User: The target is Snaclec A5, from Macrovipera lebetinus: DQDCLPGWSSHEGHCYKVFNLDKTWEDAEKFCTEQANSGHLVSIDSKKEANFVAELVSQNIKETRRTDFVWIGLRAEDKRQHCSSEWSDGSSINYQNWIEAESKKCLGLEKQTRYRKWVNLNCGKPYRFTCEI

The starting design is an antibody Fv: VH: QVQLVQSGAEVKKPGSSVKVSCKASGGTLNTYGVSWVRQAPGQGLEYLGWIRPSKGWKKYNEKFKGRVTITADKSTSTAYMELSSLRSEDTAVYYCARDKGPIVYGNGMAYWGQGTMVTVSS VL: DVVMTQSPLSLPVTLGQPASISCRSSQSLKHPNFGYLLYWFQQRPGQSPRRLIYKVSNRDSGVPDRFSGSGSGTDFTLKISRVEAEDVGVYYCMQDTHLPPTFGQGTKLEIK

This is the structural model for those sequences.
Amino acid sequence: DQDCLPGWSSHEGHCYKVFNLDKTWEDAEKFCTEQANSGHLVSIDSKKEANFVAELVSQNIKETRRTDFVWIGLRAEDKRQHCSSEWSDGSSINYQNWIEAESKKCLGLEKQTRYRKWVNLNCGKPYRFTCEI
Amino acid sequence: QVQLVQSGAEVKKPGSSVKVSCKASGGTLNTYGVSWVRQAPGQGLEYLGWIRPSKGWKKYNEKFKGRVTITADKSTSTAYMELSSLRSEDTAVYYCARDKGPIVYGNGMAYWGQGTMVTVSS
Amino acid sequence: DVVMTQSPLSLPVTLGQPASISCRSSQSLKHPNFGYLLYWFQQRPGQSPRRLIYKVSNRDSGVPDRFSGSGSGTDFTLKISRVEAEDVGVYYCMQDTHLPPTFGQGTKLEIK
């Protein structure tokens, strides 16, 4: 904990900071890499880390909307190769009516669940975020 | 205090590969950055790459892109550097170096391994 | 890549006298958030490098206070106020502001 810069919170060998700035996912990730030479949007690798991040966000985020989100460092890239190529009954997917699937490839933490559930979001929408170094 | 213990010296033929290990004693590598640096005989130091095992973050010197692979095994607190397509110019002592404190940014290469001599000759 | 130029490359010094090593970078080492990521290492004959100074002027634990670092921008200096026999070795500066980290060519310090 003495190793973290002022304003950053220590947890299991890493430093975390909530930024009360609204940025797109890509701009937030760039911001985090620029704040620290090896920084990134937060990644959550365990339940213990998830609880820590949720509490950190709850304690530090300001002036949120009723429905709001906080970016985390996960982005889905290849939706059609990762999604089932078949319906549950085994039939092929020949007709698709996705609502801008590319635009909801980025993940954020949902305020309503006190930042504990991950939600797919439009990568171009500006939200607060947490950096990890 | 943490000590980094590297694998032993290796003699290799051109075109082959070498994998050097770096294991922490009296501490861990897992939550710290670990750099790989080499030193050709009678010459200075050259950075190869870096890994932070806890998050799988990696950086490579572009000079070695495609030839160097840096990995880690968190269960044994060991980092590895593999250099492929070896040439005589790759003859050097290879060092691992761990950052101090996993949190202090810019506090790099604080603890060094003893070095591993890799000799590439036909 | 950022070129780190040390001078002198060979530094014979009389025991007990001061020594000064210059390190110049081909571009500014100022990091937007962390200042200058400039380091000094000592490599004694037959040994691994040992970090002496990080972020320009911060001595590592166990480094004698006769070692000091200074500088800014592109010009940095390591000083030894009174050279002792155990100071023999090669000294390297390194920058970590720009990828990849790069080292100076080294300065060989010898007792004359």

Where do they meet?

Reply: The site spans the target's Gly13 to Cys15, the stretch from Gln35 to His40, and an acidic cluster of Asp45, Glu49 and Glu132. The structures and every effect on binding come from a computer model's predictions, not from measurement. Binder residues carry H: or L: for the heavy or light chain, target residues have no prefix, and numbering is sequential along each chain.

User: The first round puts arginine in place of H:Gly56, glycine in place of H:Asn107, proline in place of H:Met109 and leucine in place of L:Pro32. What happens?

Reply: None of the old residues steadily touches the target. Predicted binding is far weaker, with no reliable pose. Exchanging glycines and prolines may reshape the loops, though no single change can be blamed.

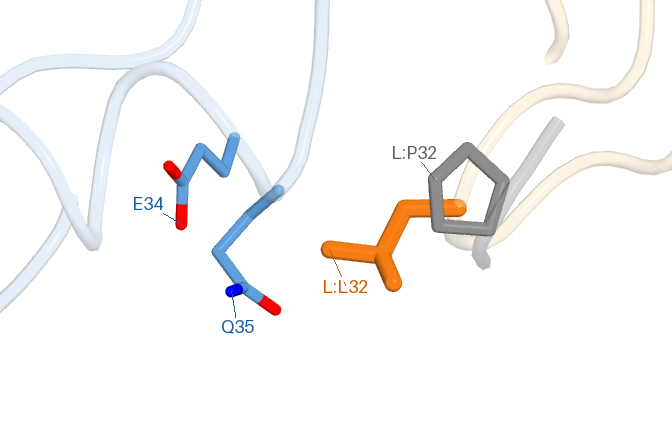
Leucine in place of L:Pro32, with the old side chain gray, the new one orange and the target's Glu34 and Gln35 blue. Each close-up shows one of several predicted models, with close polar atoms joined by dashes; the text counts only contacts that most of the models share.

User: And serine in place of H:Arg52?

Reply: The arginine hydrogen-bonds to the Gly13 backbone and to His14, against which it also rests. The change is predicted to be deleterious, leaving the pose uncertain. Serine is probably too short to bridge those residues.

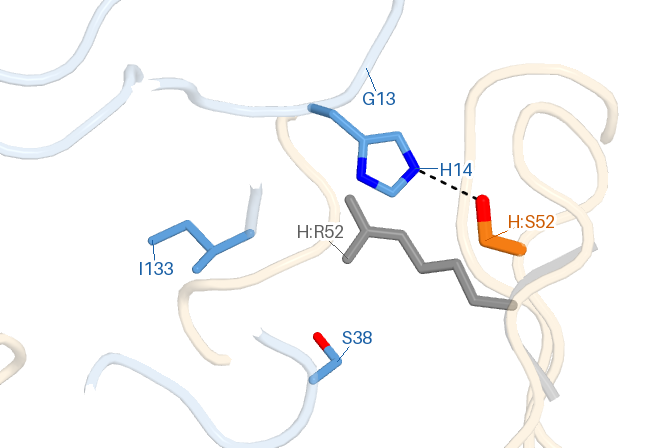
Serine in place of H:Arg52, with the target's Gly13 and His14.

User: What about threonine in place of H:Tyr105?

Reply: The tyrosine lies against Ala36. Threonine comes out ahead in the prediction, giving the best design so far. It only grazes Ala36 and Asn37, so its contacts do not explain the gain.

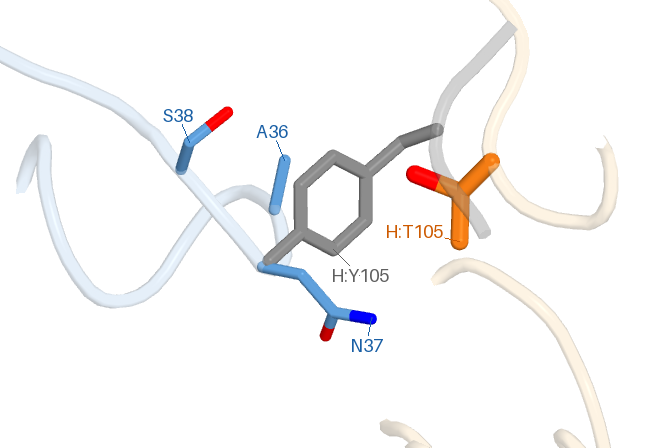
Threonine in place of H:Tyr105, with the target's Ala36 to Ser38.

User: Next come histidine in place of H:Arg52, glutamine in place of H:Pro102 and tyrosine in place of H:Val104.

Reply: The arginine holds Gly13 and His14, the proline meets Gly13, and the valine has no steady partner. The modelled interface deteriorates sharply, and no dependable pose emerges. Losing arginine's reach and proline's rigidity may both contribute.

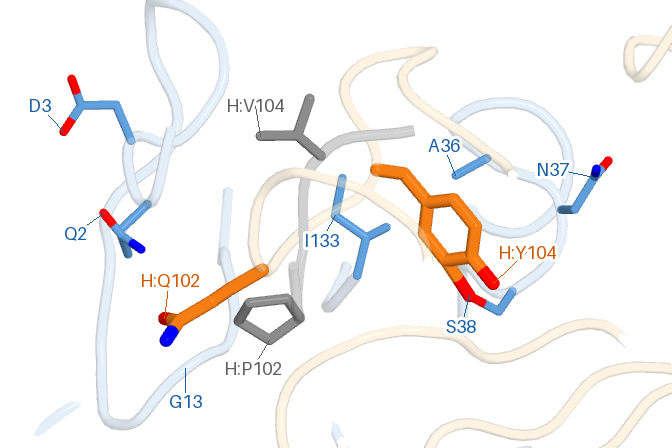
Tyrosine in place of H:Val104 and glutamine in place of H:Pro102, with the target's Asp3, Gly13 and Ser38.

User: How about histidine in place of H:Pro102, phenylalanine in place of L:His31 and tyrosine in place of L:Phe34?

Reply: H:Pro102 meets Gly13, L:His31 brushes Glu34 through Asn37, and L:Phe34 rests on Leu5 and Ala36. This set falls far behind in the prediction. H:His102 makes a backbone hydrogen bond to Asp3, L:Phe31 meets Ala36 and Asn37, and L:Tyr34 bonds to the Gln35 backbone. However, H:Arg52 loses its Gly13 bond and H:Ile103 leaves Asp3 and Cys4, which may outweigh the additions.

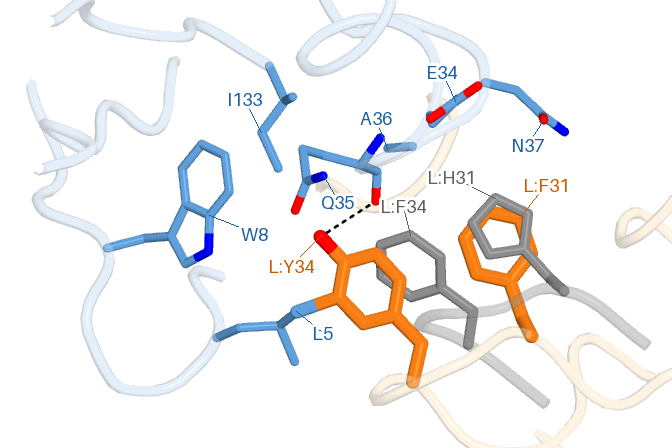
Tyrosine in place of L:Phe34 and phenylalanine in place of L:His31, with the target's Leu5 and Glu34 to Asn37.

User: What follows from serine in place of H:Arg52, histidine in place of H:Lys59, tyrosine in place of H:Ile103 and methionine in place of L:Phe34?

Reply: The arginine holds Gly13 and His14, and the lysine the Asn37 backbone. The isoleucine nestles among Asp3, Cys4 and Gly13 to Cys15, while the phenylalanine covers Leu5 and Ala36. Predicted binding is weaker. The pose shifts: H:Ser52 bonds to His14, H:His59 loses contact, H:Tyr103 bonds to Asn37 and Ser38, and L:Met34 meets Ala36 and Asn37. H:Trp50 and H:Trp57 leave Ser38. Tyrosine may not fit the isoleucine's niche, though its effect is not isolated.

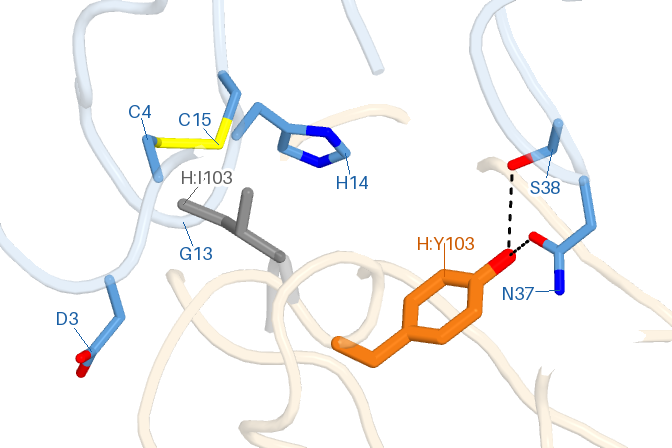
Tyrosine in place of H:Ile103, with the target's Cys15, Asn37 and Ser38.

User: And proline in place of H:Val104?

Reply: The valine makes no lasting contact. The change is predicted to be neutral and is not kept. Proline skims Ser38, while H:Ile103 trades Cys4 for Ile133, suggesting that the loop can accommodate it.

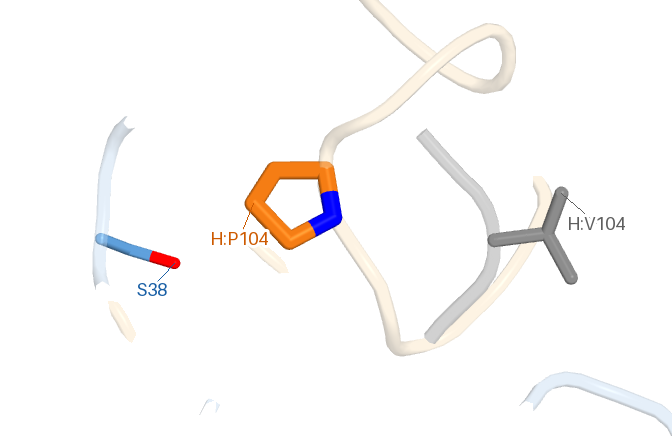
Proline in place of H:Val104, with the target's Ser38 and the old binder laid onto the new pose.

User: What about asparagine in place of H:Arg52, glutamine in place of H:Lys55 and lysine in place of H:Trp57?

Reply: The arginine holds Gly13 and His14. H:Lys55 bonds to Ser43 and forms salt bridges with Asp45, Glu49 and Glu132. The tryptophan lies across His14, Ser38, His40, Glu132 and Ile133. These changes are predicted to diminish binding greatly, with no trustworthy pose. They probably remove both charge pairing and a broad packing surface.

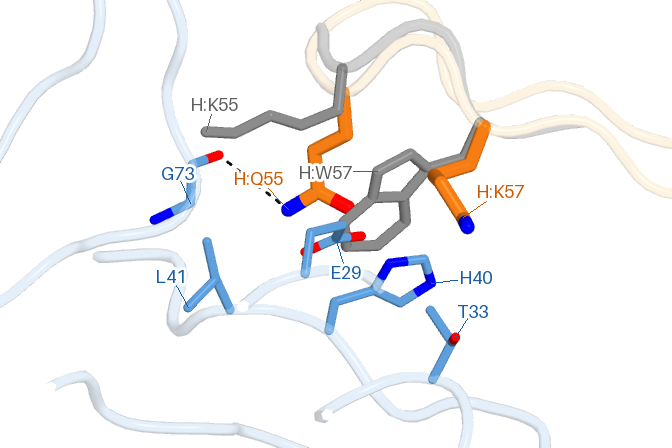
Glutamine in place of H:Lys55 and lysine in place of H:Trp57, with the target's Glu29, Thr33 and His40 and the old binder overlaid on the new pose.

User: Suppose it is asparagine in place of H:Arg52, tyrosine in place of H:Lys55 and threonine in place of H:Trp57.

Reply: The same contacts around His14 and the acidic cluster are involved. The design comes out far behind in the prediction, its placement unresolved. Tyrosine lacks the positive charge and threonine the large ring, so the cause is likely similar.

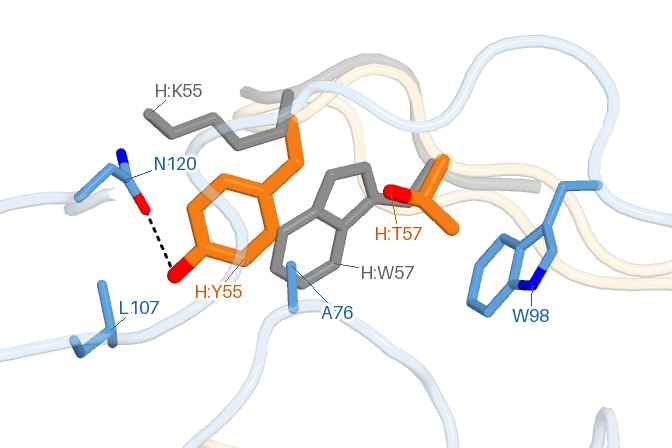
Tyrosine in place of H:Lys55 and threonine in place of H:Trp57, with the target's Trp98 and Leu107 and the old binder overlaid on the new pose.

User: This round has glutamate in place of H:Thr31, tyrosine in place of H:Lys55, arginine in place of H:Ile103 and isoleucine in place of L:Asn33.

Reply: H:Thr31 grazes Glu12 and Gly13, H:Lys55 pairs with the acidic cluster, H:Ile103 fills its niche by Cys15, and L:Asn33 bonds to the Gln35 backbone. Predicted binding is much weaker, and the pose is unreliable. Lost salt bridges and a negative charge near Glu12 are plausible causes.

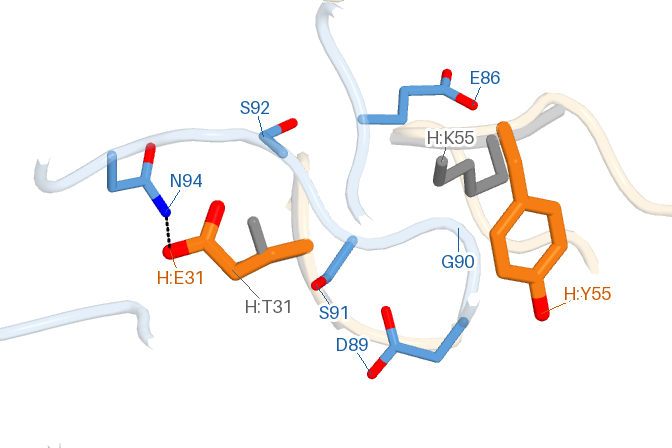
Tyrosine in place of H:Lys55 and glutamate in place of H:Thr31, with the target's Asp89 to Ser92 and the old binder overlaid on the new pose.

User: How do tyrosine in place of H:Trp50, threonine in place of H:Pro102 and isoleucine in place of H:Thr105 fare?

Reply: The tryptophan rests on Ser38 and the proline on Gly13, while H:Thr105 brushes Ala36 and Asn37. The set is predicted to be strongly deleterious. Without a credible pose, reduced packing and a looser loop are only guesses.

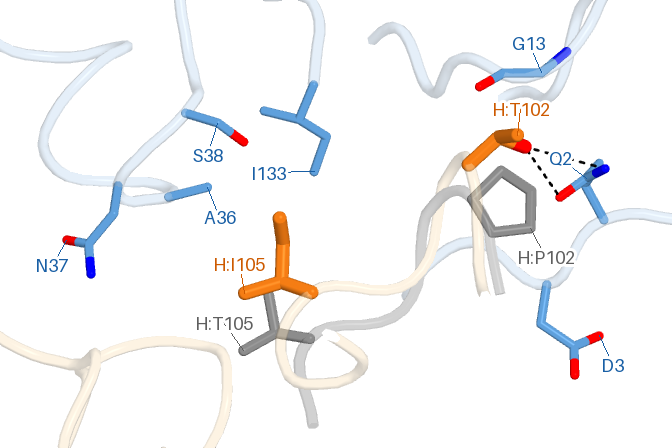
Threonine in place of H:Pro102 and isoleucine in place of H:Thr105, with the target's Gly13, Ala36 and Asn37.

User: And valine in place of H:Thr31, glycine in place of H:Ala110 and glutamate in place of L:Asp96?

Reply: The threonine skims Glu12 and Gly13, the alanine has no steady partner, and the aspartate's backbone bonds to Asn37. The modelled interface improves, and all three changes enter the best design so far. Those contacts persist, and L:Leu99 now leans on Asn37. A subtle repacking may be responsible, but the credit cannot be divided.

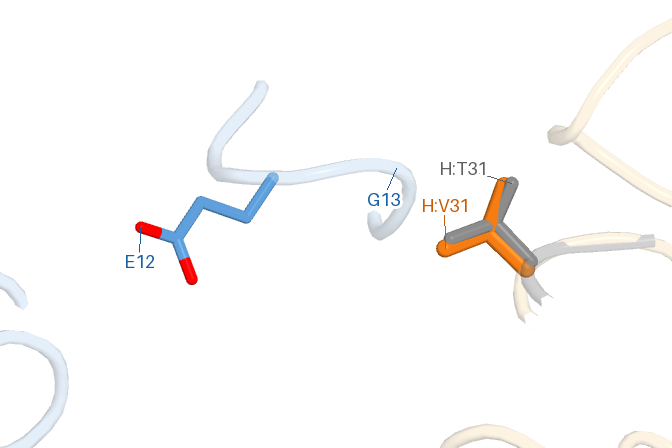
Valine in place of H:Thr31, with the target's Glu12 and Gly13.

User: Next are serine in place of H:Asp99, isoleucine in place of L:Pro32 and asparagine in place of L:Tyr36.

Reply: None of these consistently contacts the target. Predicted binding is about the same, so the set is dropped. L:Ile32 grazes Glu34 and the H:Ile103 backbone bonds to Gln2, apparently to little net effect.

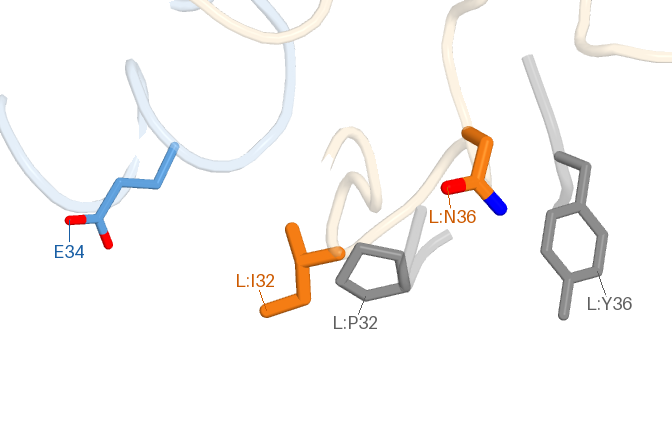
Isoleucine in place of L:Pro32 and asparagine in place of L:Tyr36, with the target's Glu34.

User: What about threonine in place of H:Lys58, serine in place of H:Thr105 and aspartate in place of L:Glu96?

Reply: The lysine has no regular partner, H:Thr105 brushes Ala36 and Asn37, and the glutamate's backbone bonds to Asn37. The design comes out behind in the prediction. Aspartate adds a hydrogen bond to Asn37, but H:Ser105 and L:Leu99 lose touch with that residue. Packing there may matter more than the extra bond.

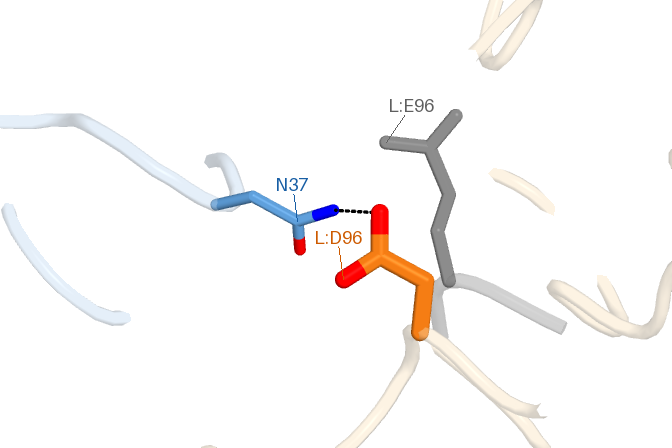
Aspartate in place of L:Glu96, with the target's Asn37.

User: Now take isoleucine in place of H:Pro102, leucine in place of H:Asn107, tyrosine in place of L:His31 and serine in place of L:Glu96.

Reply: The proline meets Gly13, the asparagine lacks steady contact, the histidine skims Gln35 to Asn37, and the glutamate's backbone bonds to Asn37. The modelled interface deteriorates greatly. H:Ile102 meets Gln2, Gly13 and His14, H:Leu107 reaches Asn37, and L:Tyr31 bonds to the Gln35 backbone. Yet L:Ser96 loses Asn37, L:Asn33 loses its Gln35 bond, and L:Phe34 leaves Ala36. The added bulk may displace the light chain's loops.

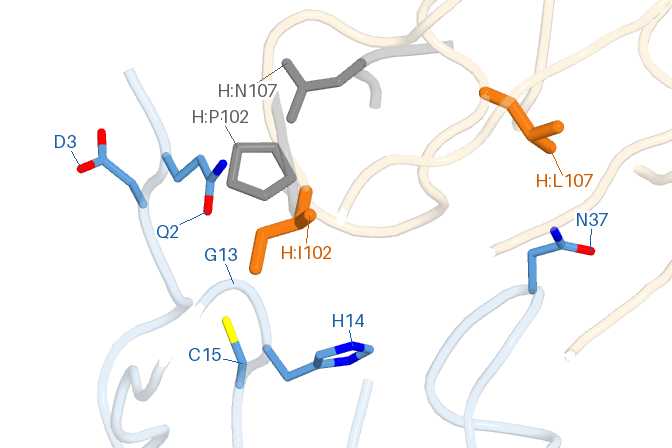
Isoleucine in place of H:Pro102 and leucine in place of H:Asn107, with the target's Gln2, Gly13, His14 and Asn37.

User: What does tyrosine in place of H:Thr105 do now?

Reply: The threonine lightly touches Ala36 and Asn37. This reversal is predicted to be neutral, and threonine stays. Tyrosine lies against both and hydrogen-bonds to Ser38, without net benefit. Threonine's earlier advantage seems to depend on the surrounding sequence.

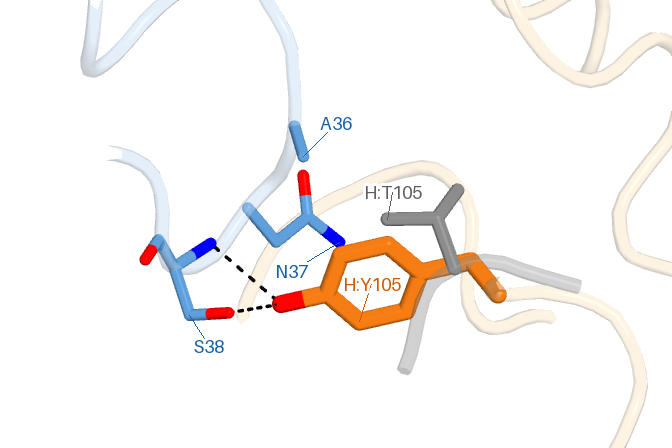
Tyrosine in place of H:Thr105, with the target's Ala36 to Ser38.

User: And isoleucine in place of H:Leu29, serine in place of H:Asp99, proline in place of H:Val104 and isoleucine in place of L:Pro32?

Reply: None of the old residues keeps steady contact. The set is predicted to boost binding slightly and is carried forward. Of the new residues, only L:Ile32 reaches the target, grazing Glu34, so the benefit may come through loop shape.

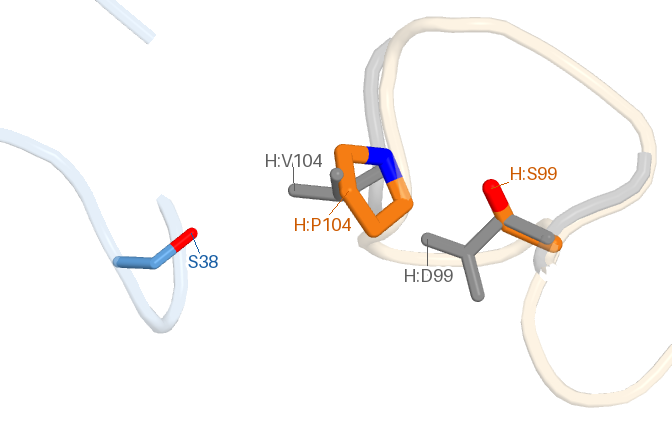
Proline in place of H:Val104 and serine in place of H:Asp99, with the target's Ser38.

User: How about tyrosine in place of L:Leu99?

Reply: The leucine leans on Asn37. Predicted binding is essentially unchanged, and leucine remains. Tyrosine loses that contact, but H:Thr105 settles against Ala36 and Asn37 and L:Glu96 adds a bond to Asn37, perhaps compensating.

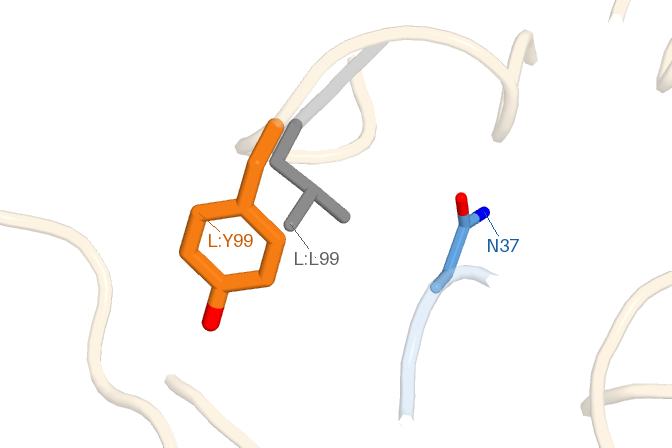
Tyrosine in place of L:Leu99, with the target's Asn37.

User: Which design is best overall?

Reply: It is this one: VH: QVQLVQSGAEVKKPGSSVKVSCKASGGTINVYGVSWVRQAPGQGLEYLGWIRPSKGWKKYNEKFKGRVTITADKSTSTAYMELSSLRSEDTAVYYCARSKGPIPTGNGMGYWGQGTMVTVSS VL: DVVMTQSPLSLPVTLGQPASISCRSSQSLKHINFGYLLYWFQQRPGQSPRRLIYKVSNRDSGVPDRFSGSGSGTDFTLKISRVEAEDVGVYYCMQETHLPPTFGQGTKLEIK

It carries H:Ile29, H:Val31, H:Ser99, H:Pro104, H:Thr105, H:Gly110, L:Ile32 and L:Glu96. It comes out far ahead of the start in the prediction, with moderate confidence in the modelled interface.

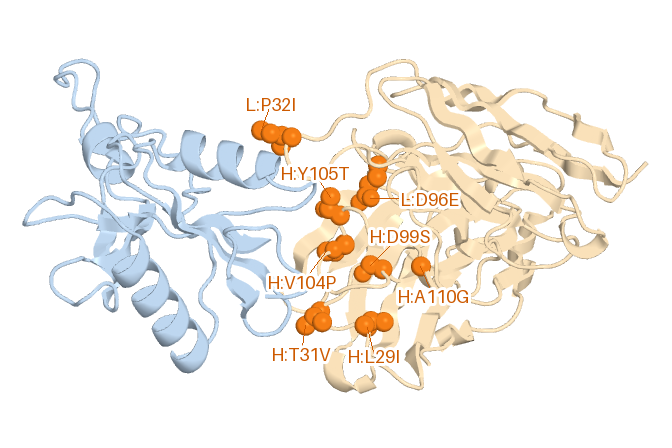
The final complex, with the target pale blue, the binder pale orange and side chains that differ from the start as orange spheres.

User: What does this target want from a binder?

Reply: The predictions favor keeping the heavy chain's central contacts: a long hydrogen-bond donor at H:Arg52 for Gly13 and His14, a positive charge at H:Lys55 for the acidic cluster, and broad aromatic rings at H:Trp50 and H:Trp57 around Ser38. Only the arginine is changed alone, so the case for the others rests on contacts and combined changes.

They also favor compact nonpolar residues at H:Pro102 and H:Ile103, against Asp3, Gly13 and Cys15. Around Gln35 to Asn37, they favor hydrogen bonds from L:His31, L:Asn33, H:Thr105 and the L:Glu96 backbone, with nonpolar packing from L:Phe34 and L:Leu99.

The predicted gains come from changes at the rim or outside direct contact. The things to avoid are shortening H:Arg52, removing the charge of H:Lys55, and replacing H:Pro102 or H:Ile103, since every design that does so falls behind in the prediction, even when it makes new contacts.